# Antibody Fv variants against a putative signal transducing protein

The target was a putative signal transducing protein from an uncultured Draconibacterium sp.

Target sequence (residues cited without a prefix): MNRLVKLVSFDSVMDIKFNLLKDMLDEAGIAYISNNENMRAVKPALSMMPSNLLIDVLVYEENLDEALTILKSID

Starting Fv (heavy chain H: and light chain L:, each numbered sequentially): VH: EVQLVESGGDLVKPGGSLKLSCAASGFTVSRYYMSWVRQTPDKRLEWVATITGRGGKTYYPDSVKGRFTISRDNAKNTLYLQMSSLKSEDSAMYYCAREGRTASGPLDYWGQGTLVTVSA VL: DIVMTQSPSSLTVTAGEKVTMSCTSSQSLLDEEYGYTFLTWYQQKPGQPPKVLIYWASTRFSGVPDRFTGSGSGTDFTLTISSVQAEDLAVYYCQNTFDRPWTFGGGTKLELK

In silico complex, binder last:
């Protein structure tokens, strides 16, 4: 099963690590979902939502180990 | 412009082998999940192989596992499907397709297909 | 394997009419933790490869006209074309993208009078 799992969360589309992570996942060919990204970036009225609404980066479980290695390289 | 061009389809006898090619342009093949999907004469669609991006893991349904091998040549930006022990039920139009970046997303670009006929 | 069943197998309609077609899966395609429904719709015009219309059950792919609407979130899915046009002549396929193997439905053929 290609279950979705959370890799990491961010609280801003402007976060340098968030944007670098997306670039590195793209380079590695790792499919992902940026959950809630469009709600925060494209619809400004939604930026008034509770501050605990995070941008979750979701990957397939089968890619989690590789994605975690990439994430650690950014930290 | 994204393009996928399949080739290598042919008439083969049962038990035979054939290698299909898919030349990609407008994107780097190794940065995407790439798949083969076949369409049988009755117009049914069946997924037959996937190769992942950089890691190169491969996946197959039971119907072809052990007989088909998906691979790629990064220098040529080309995807392959090596088929062996061919059966009449393998007769189909074989499409090369690219998976979009979004997880559980669609096969967003398809080639025009190459025809494989397995007949005595 | 998840079995995908489409109905009807064919439809004949007049241009401008609303068309609805059905797809059912033998198992839920909903990821309950994150709420995504992993069903994809494709359009295949005569002599062409399939093209994606809708993914995640209801999200239109880029460039797809808004007359195409997908709905459903469990095992019962619908593709609706609000006002059929001549270029919509095609076979429509649903696909399970929830679990391997990525199985397809048998298709619904749309014809115009």
């Amino acid at each position: 099963m290609n279950r979705l799992v959370k890799l990491v969360s961010f609280d801003s589309v402007m976060d340098i690590k968030f944007n670098l992570l997306k670039d590195m996942l793209d380079e590695a060919g790792i499919a992902y979902i940026s959950n809630n990204e469009n709600m925060r970036a494209v619809k400004p009225a939604l930026s008034m939502m509770p501050s605990n609404l995070l941008i979750d980066v979701l990957v397939y479980e089968e890619n989690l180990d590789e994605a975690l290695t990439i994430l650690k390289s950014i930290d | 412009e994204v393009q996928l061009v399949e080739s290598g389809g042919d008439l083969v006898k049962p038990g035979g082998s054939l290698k299909l090619s898919c030349a990609a342009s407008g994107f780097t093949v190794s940065r995407y999940y790439m798949s083969w999907v076949r369409q049988t004469p009755d117009k049914r669609l069946e997924w037959v192989a996937t190769i992942t991006g950089r890691g190169g893991k491969t996946y197959y349904p039971d119907s072809v596992k052990g007989r088909f091998t998906i691979s790629r040549d990064n220098a040529k930006n080309t995807l392959y499907l090596q088929m062996s022990s061919l059966k009449s039920e393998d007769s189909a139009m074989y499409y090369c397709a690219r998976e979009g970046r979004t997880a559980s997303g669609p096969l967003d670009y398809w080639g025009q297909g190459t025809l494989v006929t397995v007949s005595a | 394997d998840i079995v995908m069943t489409q109905s009807p197998s064919s439809l004949t309609v007049t241009a401008g009419e609303k068309v609805t077609m059905s797809c059912t899966s033998s198992q839920s395609l909903l990821d309950e933790e994150y709420g995504y429904t992993f069903l994809t719709w494709y359009q295949q015009k005569p002599g062409q490869p399939p093209k994606v219309l809708i993914y995640w059950a209801s999200t239109r792919f880029s460039g797809v006209p808004d007359r195409f609407t997908g709905s459903g979130s469990g095992t019962d899915f619908t593709l609706t074309i609000s006002s059929v046009q001549a270029e919509d002549l095609a076979v429509y396929y649903c696909q399970n993208t929830f679990d391997r193997p990525w199985t397809f439905g048998g298709g619904t053929k749309l014809e115009l009078k």

None of these binders was made or tested; all structures and binding effects are predictions.

## 1. H:A103P and L:Y34F

Given H:A103P and L:Y34F, predicted binding stayed level. In CDR-H3, H:Ala103 had rested against Ala31, Tyr32, Ile33 and Tyr60, with a backbone hydrogen bond to Tyr32. Proline, which has no amide hydrogen, lost that bond but extended the packing to Leu4. In CDR-L1, L:Phe34 kept the tyrosine's contacts with Leu4 and Leu58 and added Val5. The extra packing may have offset the lost bond. The starting Fv remained the working design.

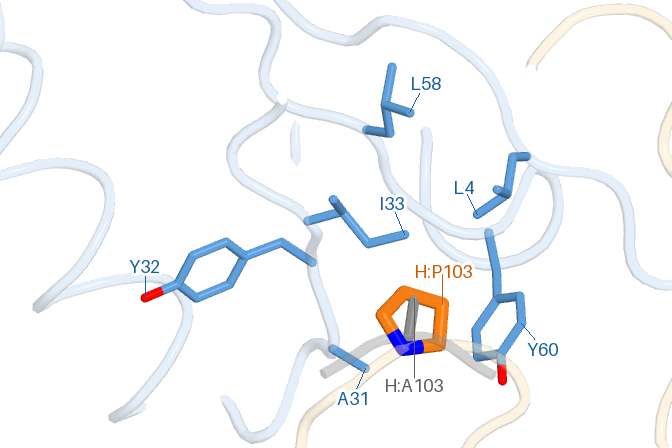
H:A103P beside Leu4, Tyr32, Ile33 and Tyr60, with the old side chain gray, the new one orange and target residues blue. Here and below, any dashes link polar atoms that lie close in one sampled model; a bond that most other predictions lack is treated as absent in the text.

## 2. H:T102I

With H:T102I, the Fv was predicted to bind much like the working design. This CDR-H3 threonine had only brushed Ala31, Tyr32 and Ile33, and isoleucine was similarly peripheral, so its greasier side chain apparently found little to bury. Elsewhere, H:Tyr33 and H:Glu99 engaged Tyr60 and H:Arg54 met Glu66, without evident benefit. The mutation was set aside.

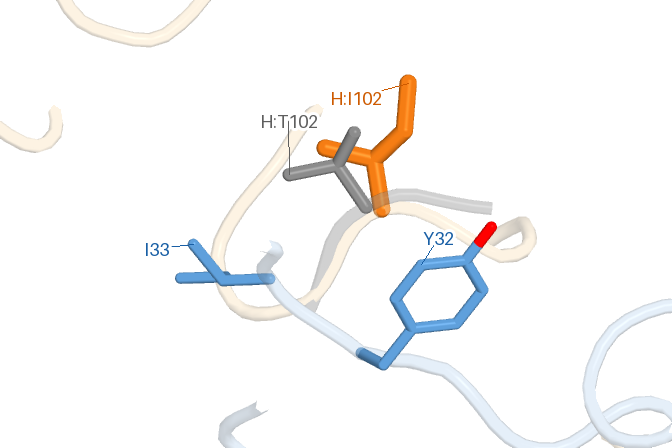
H:T102I near Tyr32 and Ile33.

## 3. H:R101N, H:A103G and H:S104M

Together, H:R101N, H:A103G and H:S104M left predicted binding as it was. H:Asn101 kept the backbone bond to Tyr32 but gave up arginine's salt bridge with Asp26, and H:Gly103 lost nearly all of alanine's contacts. H:Met104 traded serine's hydrogen bonds with Tyr60 for packing across Leu4, Ala31, Tyr32, Ile33, Val59 and Tyr60. Methionine thus seemed to take over the hydrophobic patch that alanine had vacated. None was retained.

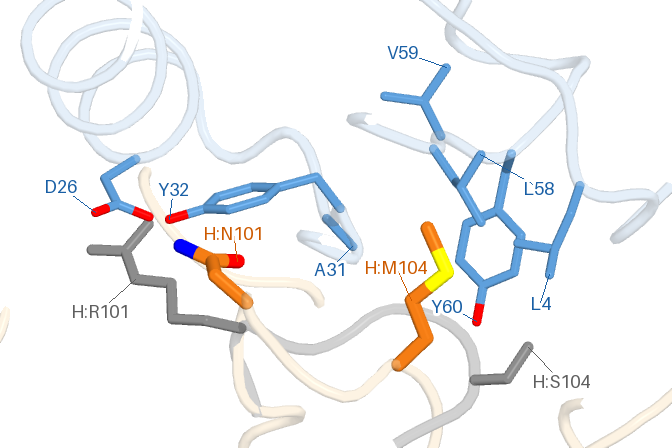
H:S104M and H:R101N with Leu4, Asp26, Tyr32 and Tyr60.

## 4. H:S30T

H:S30T, in CDR-H1, had a neutral influence on modelled binding. Serine had made no lasting contact with the target, and threonine's extra methyl group brought only a glancing approach to Ala28 and Gly29, probably too little to matter. The working design was unchanged.

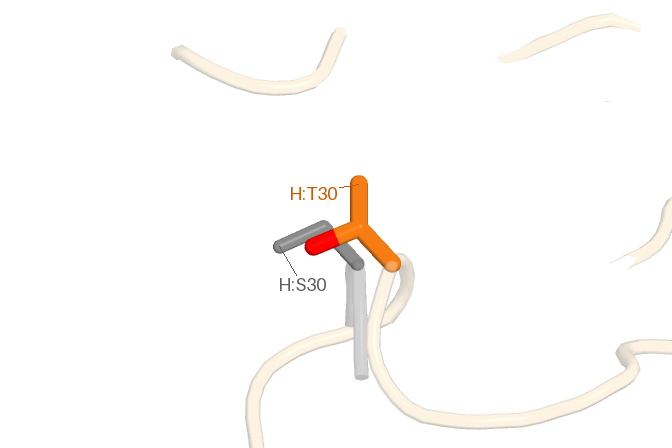
H:S30T, with no target residue close enough to draw.

## 5. H:A103T, L:Y36H and L:R100K

The variant carrying H:A103T, L:Y36H and L:R100K was predicted to bind more weakly than the working design. Its placement on the target was too uncertain to read new contacts. The mutations had disturbed three sites: H:Ala103 on the hydrophobic patch, L:Tyr36 lying against Ile33 and hydrogen bonding to Asn35, and L:Arg100 paired with Glu62. Threonine is bulkier than alanine, while histidine and lysine have less reach than the residues they replaced, but no single cause could be assigned. All three were dropped.

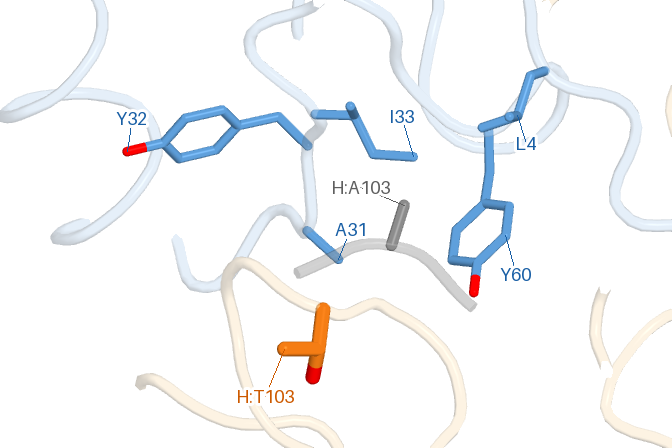
H:A103T laid onto the earlier design's pose, with Leu4, Ala31, Tyr32, Ile33 and Tyr60.

## 6. H:A103T and L:Y34F

In the model, H:A103T with L:Y34F left the strength of the interface intact. H:Thr103 only grazed Tyr32, but its neighbors appeared to compensate: H:Thr102 settled against Tyr32 and H:Ser104 against Ile33, although the serine lost its backbone bond to Tyr60. L:Phe34 added Val5 and Lys6 to its contacts. Since threonine was tolerated here, variant 5 more likely suffered from its light-chain mutations or from the combination. The pair was not kept.

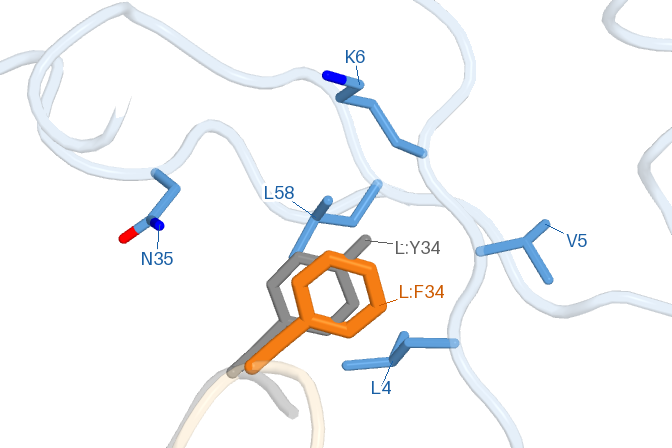
L:Y34F beside Leu4, Val5, Lys6 and Leu58.

## 7. H:G100K

Predicted binding held steady with H:G100K. Neither glycine nor lysine at this CDR-H3 position made sustained contact with the target, so the new charge had no partner there. Nearby, H:Ala103 lost its packing against Ala31 and Tyr32, hinting at a small shift in the loop. The working design kept its glycine.

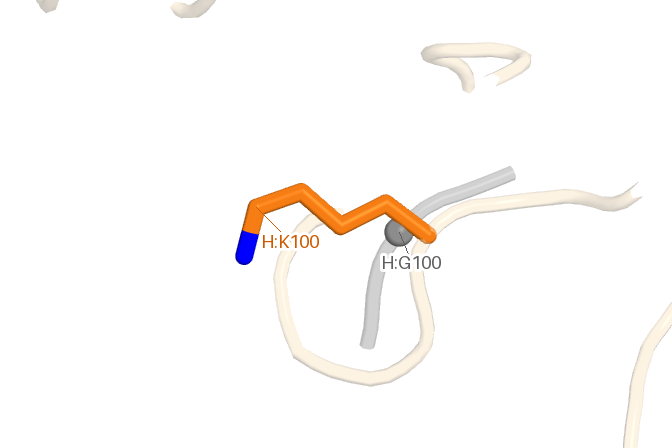
H:G100K, with no target residue within drawing range.

## 8. L:F98Y

With L:F98Y, the Fv was expected to bind about as tightly as before. This CDR-L3 phenylalanine had leaned on Met1, whereas tyrosine merely skimmed Asn2 and Arg3. Losing Met1 had no apparent cost, suggesting that the target's N-terminus offered little grip. The mutation was not adopted.

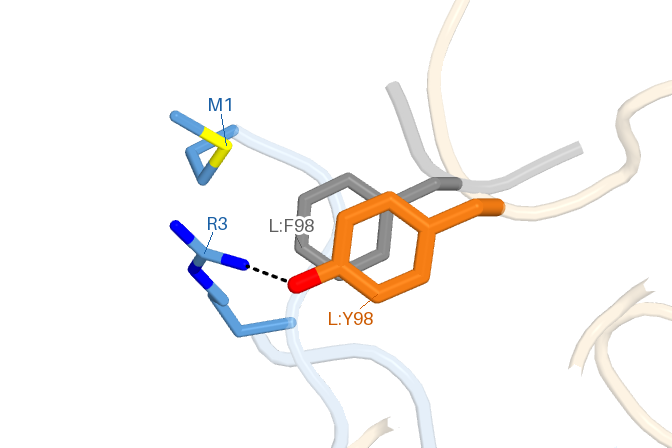
L:F98Y near Met1 and Arg3.

## 9. H:Y33G, H:R54K and L:F98I

The combination of H:Y33G, H:R54K and L:F98I made no real difference to predicted binding. Removing the CDR-H1 tyrosine erased its hydrogen bond to Asn63, and H:Tyr59 also let go of Glu62. In CDR-H2, H:Lys54 preserved arginine's packing and backbone bond with Ala28, while L:Ile98 lost Met1. The contacts did not explain why these losses were tolerated. The starting Fv stayed in place.

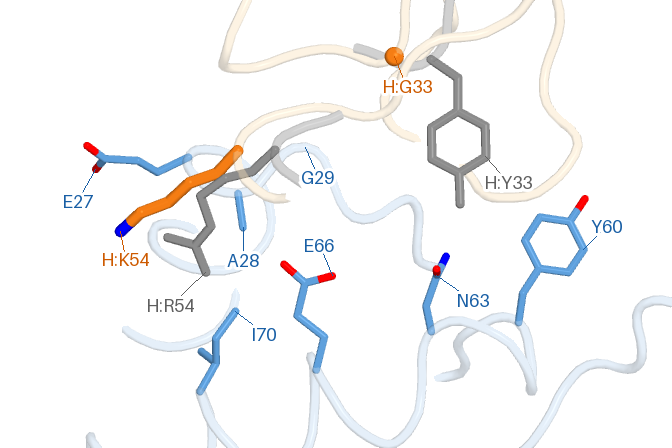
H:R54K and H:Y33G with Ala28, Gly29, Asn63 and Glu66.

## 10. H:R54T

H:R54T was neutral for computed binding. Threonine still sat against Ala28 and hydrogen bonded to its backbone, standing in for arginine's main-chain bond. Arginine, lysine and threonine had now all held this helix residue, so the contact did not appear to need a long or charged side chain. Arginine was retained.

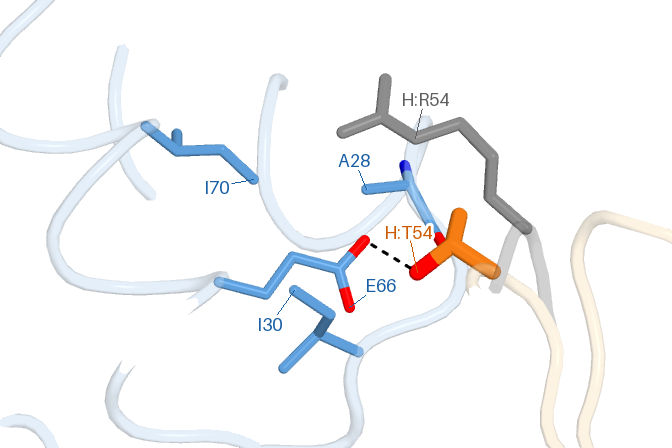
H:R54T near Ala28, Ile30, Glu66 and Ile70.

## 11. H:R101K

The H:R101K variant and the working design were predicted to bind about equally. Lysine reproduced arginine's packing and salt bridge with Asp26, as well as the backbone bond to Tyr32, so either cation seemed to suit this acidic helix residue. Elsewhere, H:Lys57 lost its bond to the Glu62 backbone. The mutation was not taken forward.

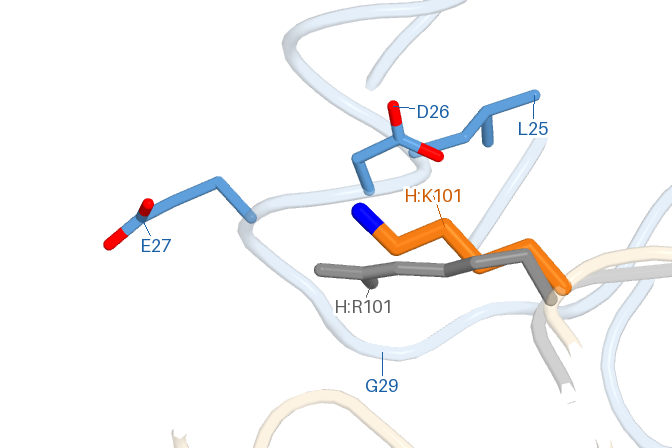
H:R101K beside Asp26, Glu27 and Gly29.

## 12. H:G53R and L:D31N

According to the model, H:G53R with L:D31N neither strengthened nor weakened the interface. Where glycine had hardly reached the target, H:Arg53 lay against Gly29, hydrogen bonded to Asn63 and the Ala28 backbone, and formed a salt bridge with Glu66. However, H:Arg54 lost Ala28 and H:Lys57 lost its bond to Glu62, so the new arginine seemed mainly to displace its CDR-H2 neighbors. L:Asn31, like the aspartate, only brushed Leu4. Neither was kept.

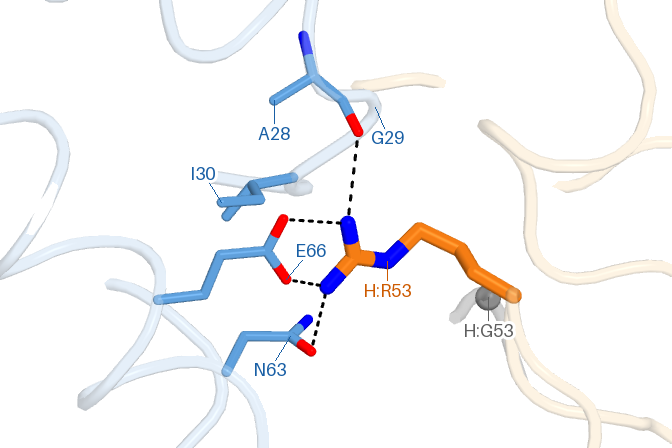
H:G53R with Ala28, Gly29, Asn63 and Glu66, the old binder laid onto the new pose.

## 13. H:G55E, H:T102I and H:A103P

Given H:G55E, H:T102I and H:A103P, predicted binding rose. H:Pro103 again exchanged the Tyr32 backbone bond for packing that included Leu4, while H:Ile102 stayed at the fringe. H:Glu55 put a negative charge near Glu66, ordinarily unfavorable, and L:Tyr36 lost its packing against Asn35.

These contacts did not account for the gain, particularly as both CDR-H3 mutations had appeared in neutral variants. Together they may have stiffened the loop, or replacing the glycine may have steadied CDR-H2. All three entered the working design.

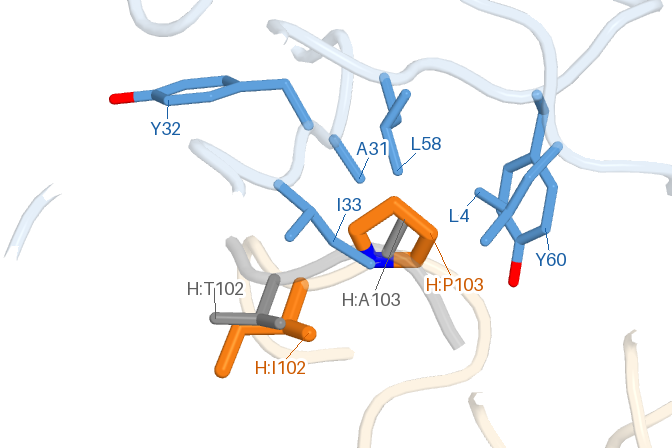
H:A103P and H:T102I against Leu4, Ala31, Tyr32, Ile33 and Tyr60.

## 14. H:G105Y

With H:G105Y, predicted binding matched that of the new working design. The CDR-H3 glycine had lain just within reach of Tyr60, but tyrosine found no stable partner on the target. H:Ser104 lost a hydrogen bond to Tyr60, and H:Arg54 lost a salt bridge that it made with Glu66 in the working design. The added bulk brought no visible benefit, and glycine stayed.

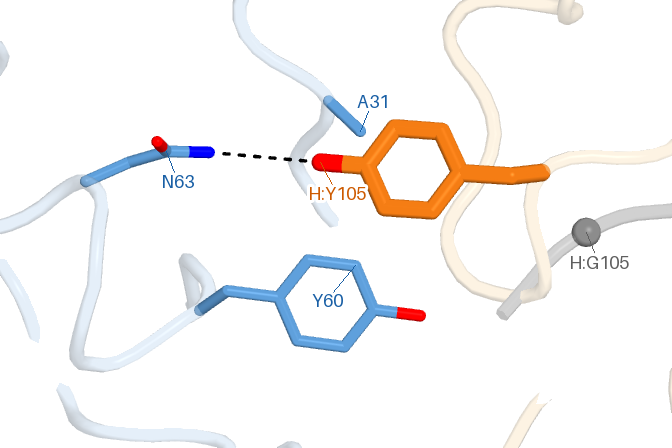
H:G105Y near Ala31, Tyr60 and Asn63.

## 15. H:K57R

H:K57R boosted predicted binding. In the working design, this CDR-H2 lysine only grazed Glu62, whereas arginine hydrogen bonded to both the Glu62 backbone and Asn63. The charge was unchanged, so the benefit probably came from the guanidinium group, which can donate bonds to neighboring acceptors on this helix at once. It came despite a lost bond between H:Ser104 and Tyr60. The mutation was carried forward.

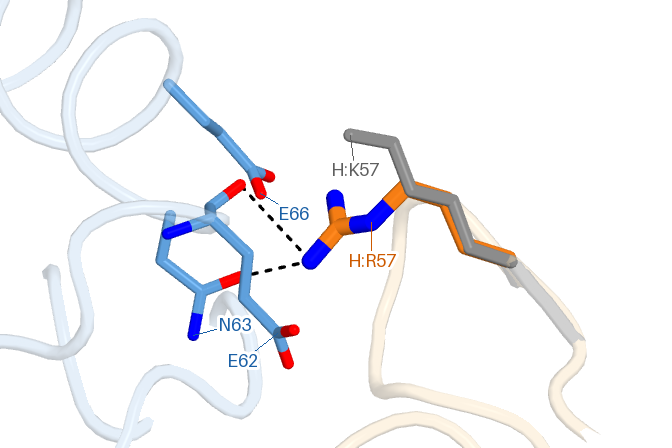
H:K57R beside Glu62, Asn63 and Glu66.

## 16. H:S30T and L:Y34F

H:S30T together with L:Y34F favored binding in the model. H:Thr30 remained marginal, skimming Glu27 as well as Ala28 and Gly29. L:Phe34 added Val5 to Leu4 and Leu58, while H:Arg101 lost a bond to the Asp26 backbone. A ring without a hydroxyl plausibly suited these nonpolar strand residues, but both mutations had featured in neutral variants, so any benefit seemed to depend on context and neither could be credited alone. Both joined the working design.

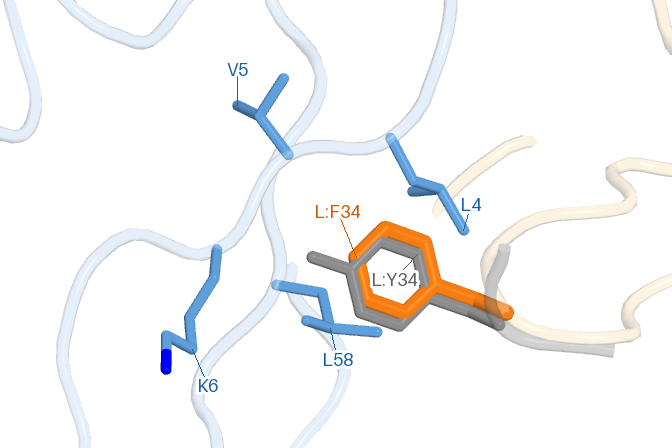
L:Y34F against Leu4, Val5, Lys6 and Leu58.

## 17. H:P103A and L:E33D

The variant with H:P103A and L:E33D was predicted to bind about as well as the working design. Restoring alanine recovered the Tyr32 backbone bond and gave up Leu4, reversing the earlier trade. In CDR-L1, L:Asp33 formed a salt bridge with Arg3, where glutamate had only brushed Leu4. Either both changes were minor or their effects cancelled. Proline and glutamate were retained.

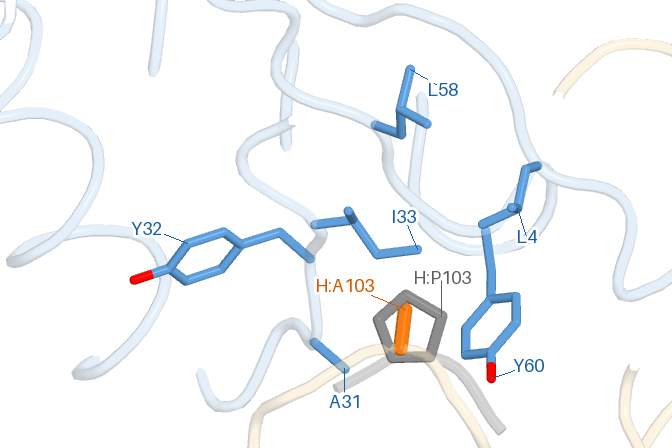
H:P103A with Leu4, Ala31, Tyr32, Ile33 and Tyr60.

## 18. H:G100K

In the model, H:G100K strengthened the interface. Lysine still made no lasting target contact, but the adjacent H:Arg101 now lay along Gly29, Ile30 and Ala31, giving up its backbone bond to Tyr32. L:Phe34 also lost Val5. The effect was probably indirect, through the shape of CDR-H3. That loop now contained H:Ile102 and H:Pro103, which might explain why the same mutation had been neutral in variant 7. It was kept.

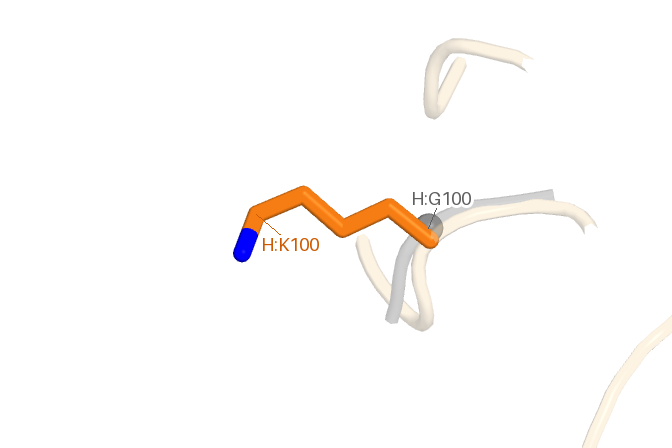
H:G100K, with no target residue near enough to be shown.

## The final design and what the target wants

Variant 18 was the best design overall, carrying H:S30T, H:G55E, H:K57R, H:G100K, H:T102I, H:A103P and L:Y34F. Its interface was modelled with confidence, and its predicted binding was far better than that of the starting Fv.

Final sequence: VH: EVQLVESGGDLVKPGGSLKLSCAASGFTVTRYYMSWVRQTPDKRLEWVATITGREGRTYYPDSVKGRFTISRDNAKNTLYLQMSSLKSEDSAMYYCAREKRIPSGPLDYWGQGTLVTVSA VL: DIVMTQSPSSLTVTAGEKVTMSCTSSQSLLDEEFGYTFLTWYQQKPGQPPKVLIYWASTRFSGVPDRFTGSGSGTDFTLTISSVQAEDLAVYYCQNTFDRPWTFGGGTKLELK

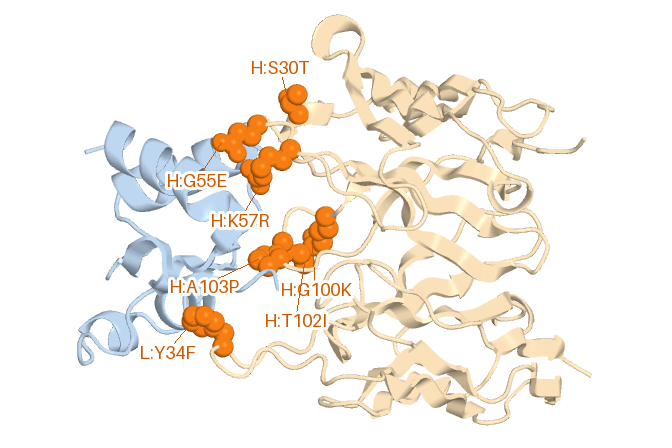
The final complex, with the target pale blue, the binder pale orange and side chains that differ from the start as orange spheres.

The predictions favored nonpolar cover for the patch formed by Leu4, Ala31, Tyr32, Ile33, Leu58 and Tyr60. A compact proline or alanine at H:103 fitted there, flanked by the aromatic L:Phe34, L:Tyr36, L:Phe38 and L:Trp56. Hydrogen bonds from L:Tyr36 to Asn35 and from the H:Ser104 backbone to Tyr60 edged the patch.

On the acidic helices, the predictions favored cations and hydrogen-bond donors. H:Arg31 paired with Glu27, H:Arg101 with Asp26 (where lysine also served) and H:Arg54 with Glu66. Glu62 and Asn63 were held between H:Tyr33, H:Arg57, H:Tyr59 and L:Arg100. Arginine at H:57 was the clearest gain from a single side chain's own contacts, and it formed a salt bridge with Glu62 in the final model. At the basic Arg3, L:Glu33 ultimately made a salt bridge without being shortened to aspartate.

Lysine at H:100 helped only in the later background, so neutral mutations in CDR-H3 may merit another try once their surroundings change. The predictions offered no reward for pursuing Met1, adding bulk at H:105 or crowding CDR-H2 with arginine at H:53. The combination to avoid was H:A103T with L:Y36H and L:R100K, which makes keeping L:Tyr36 and L:Arg100 the cautious choice.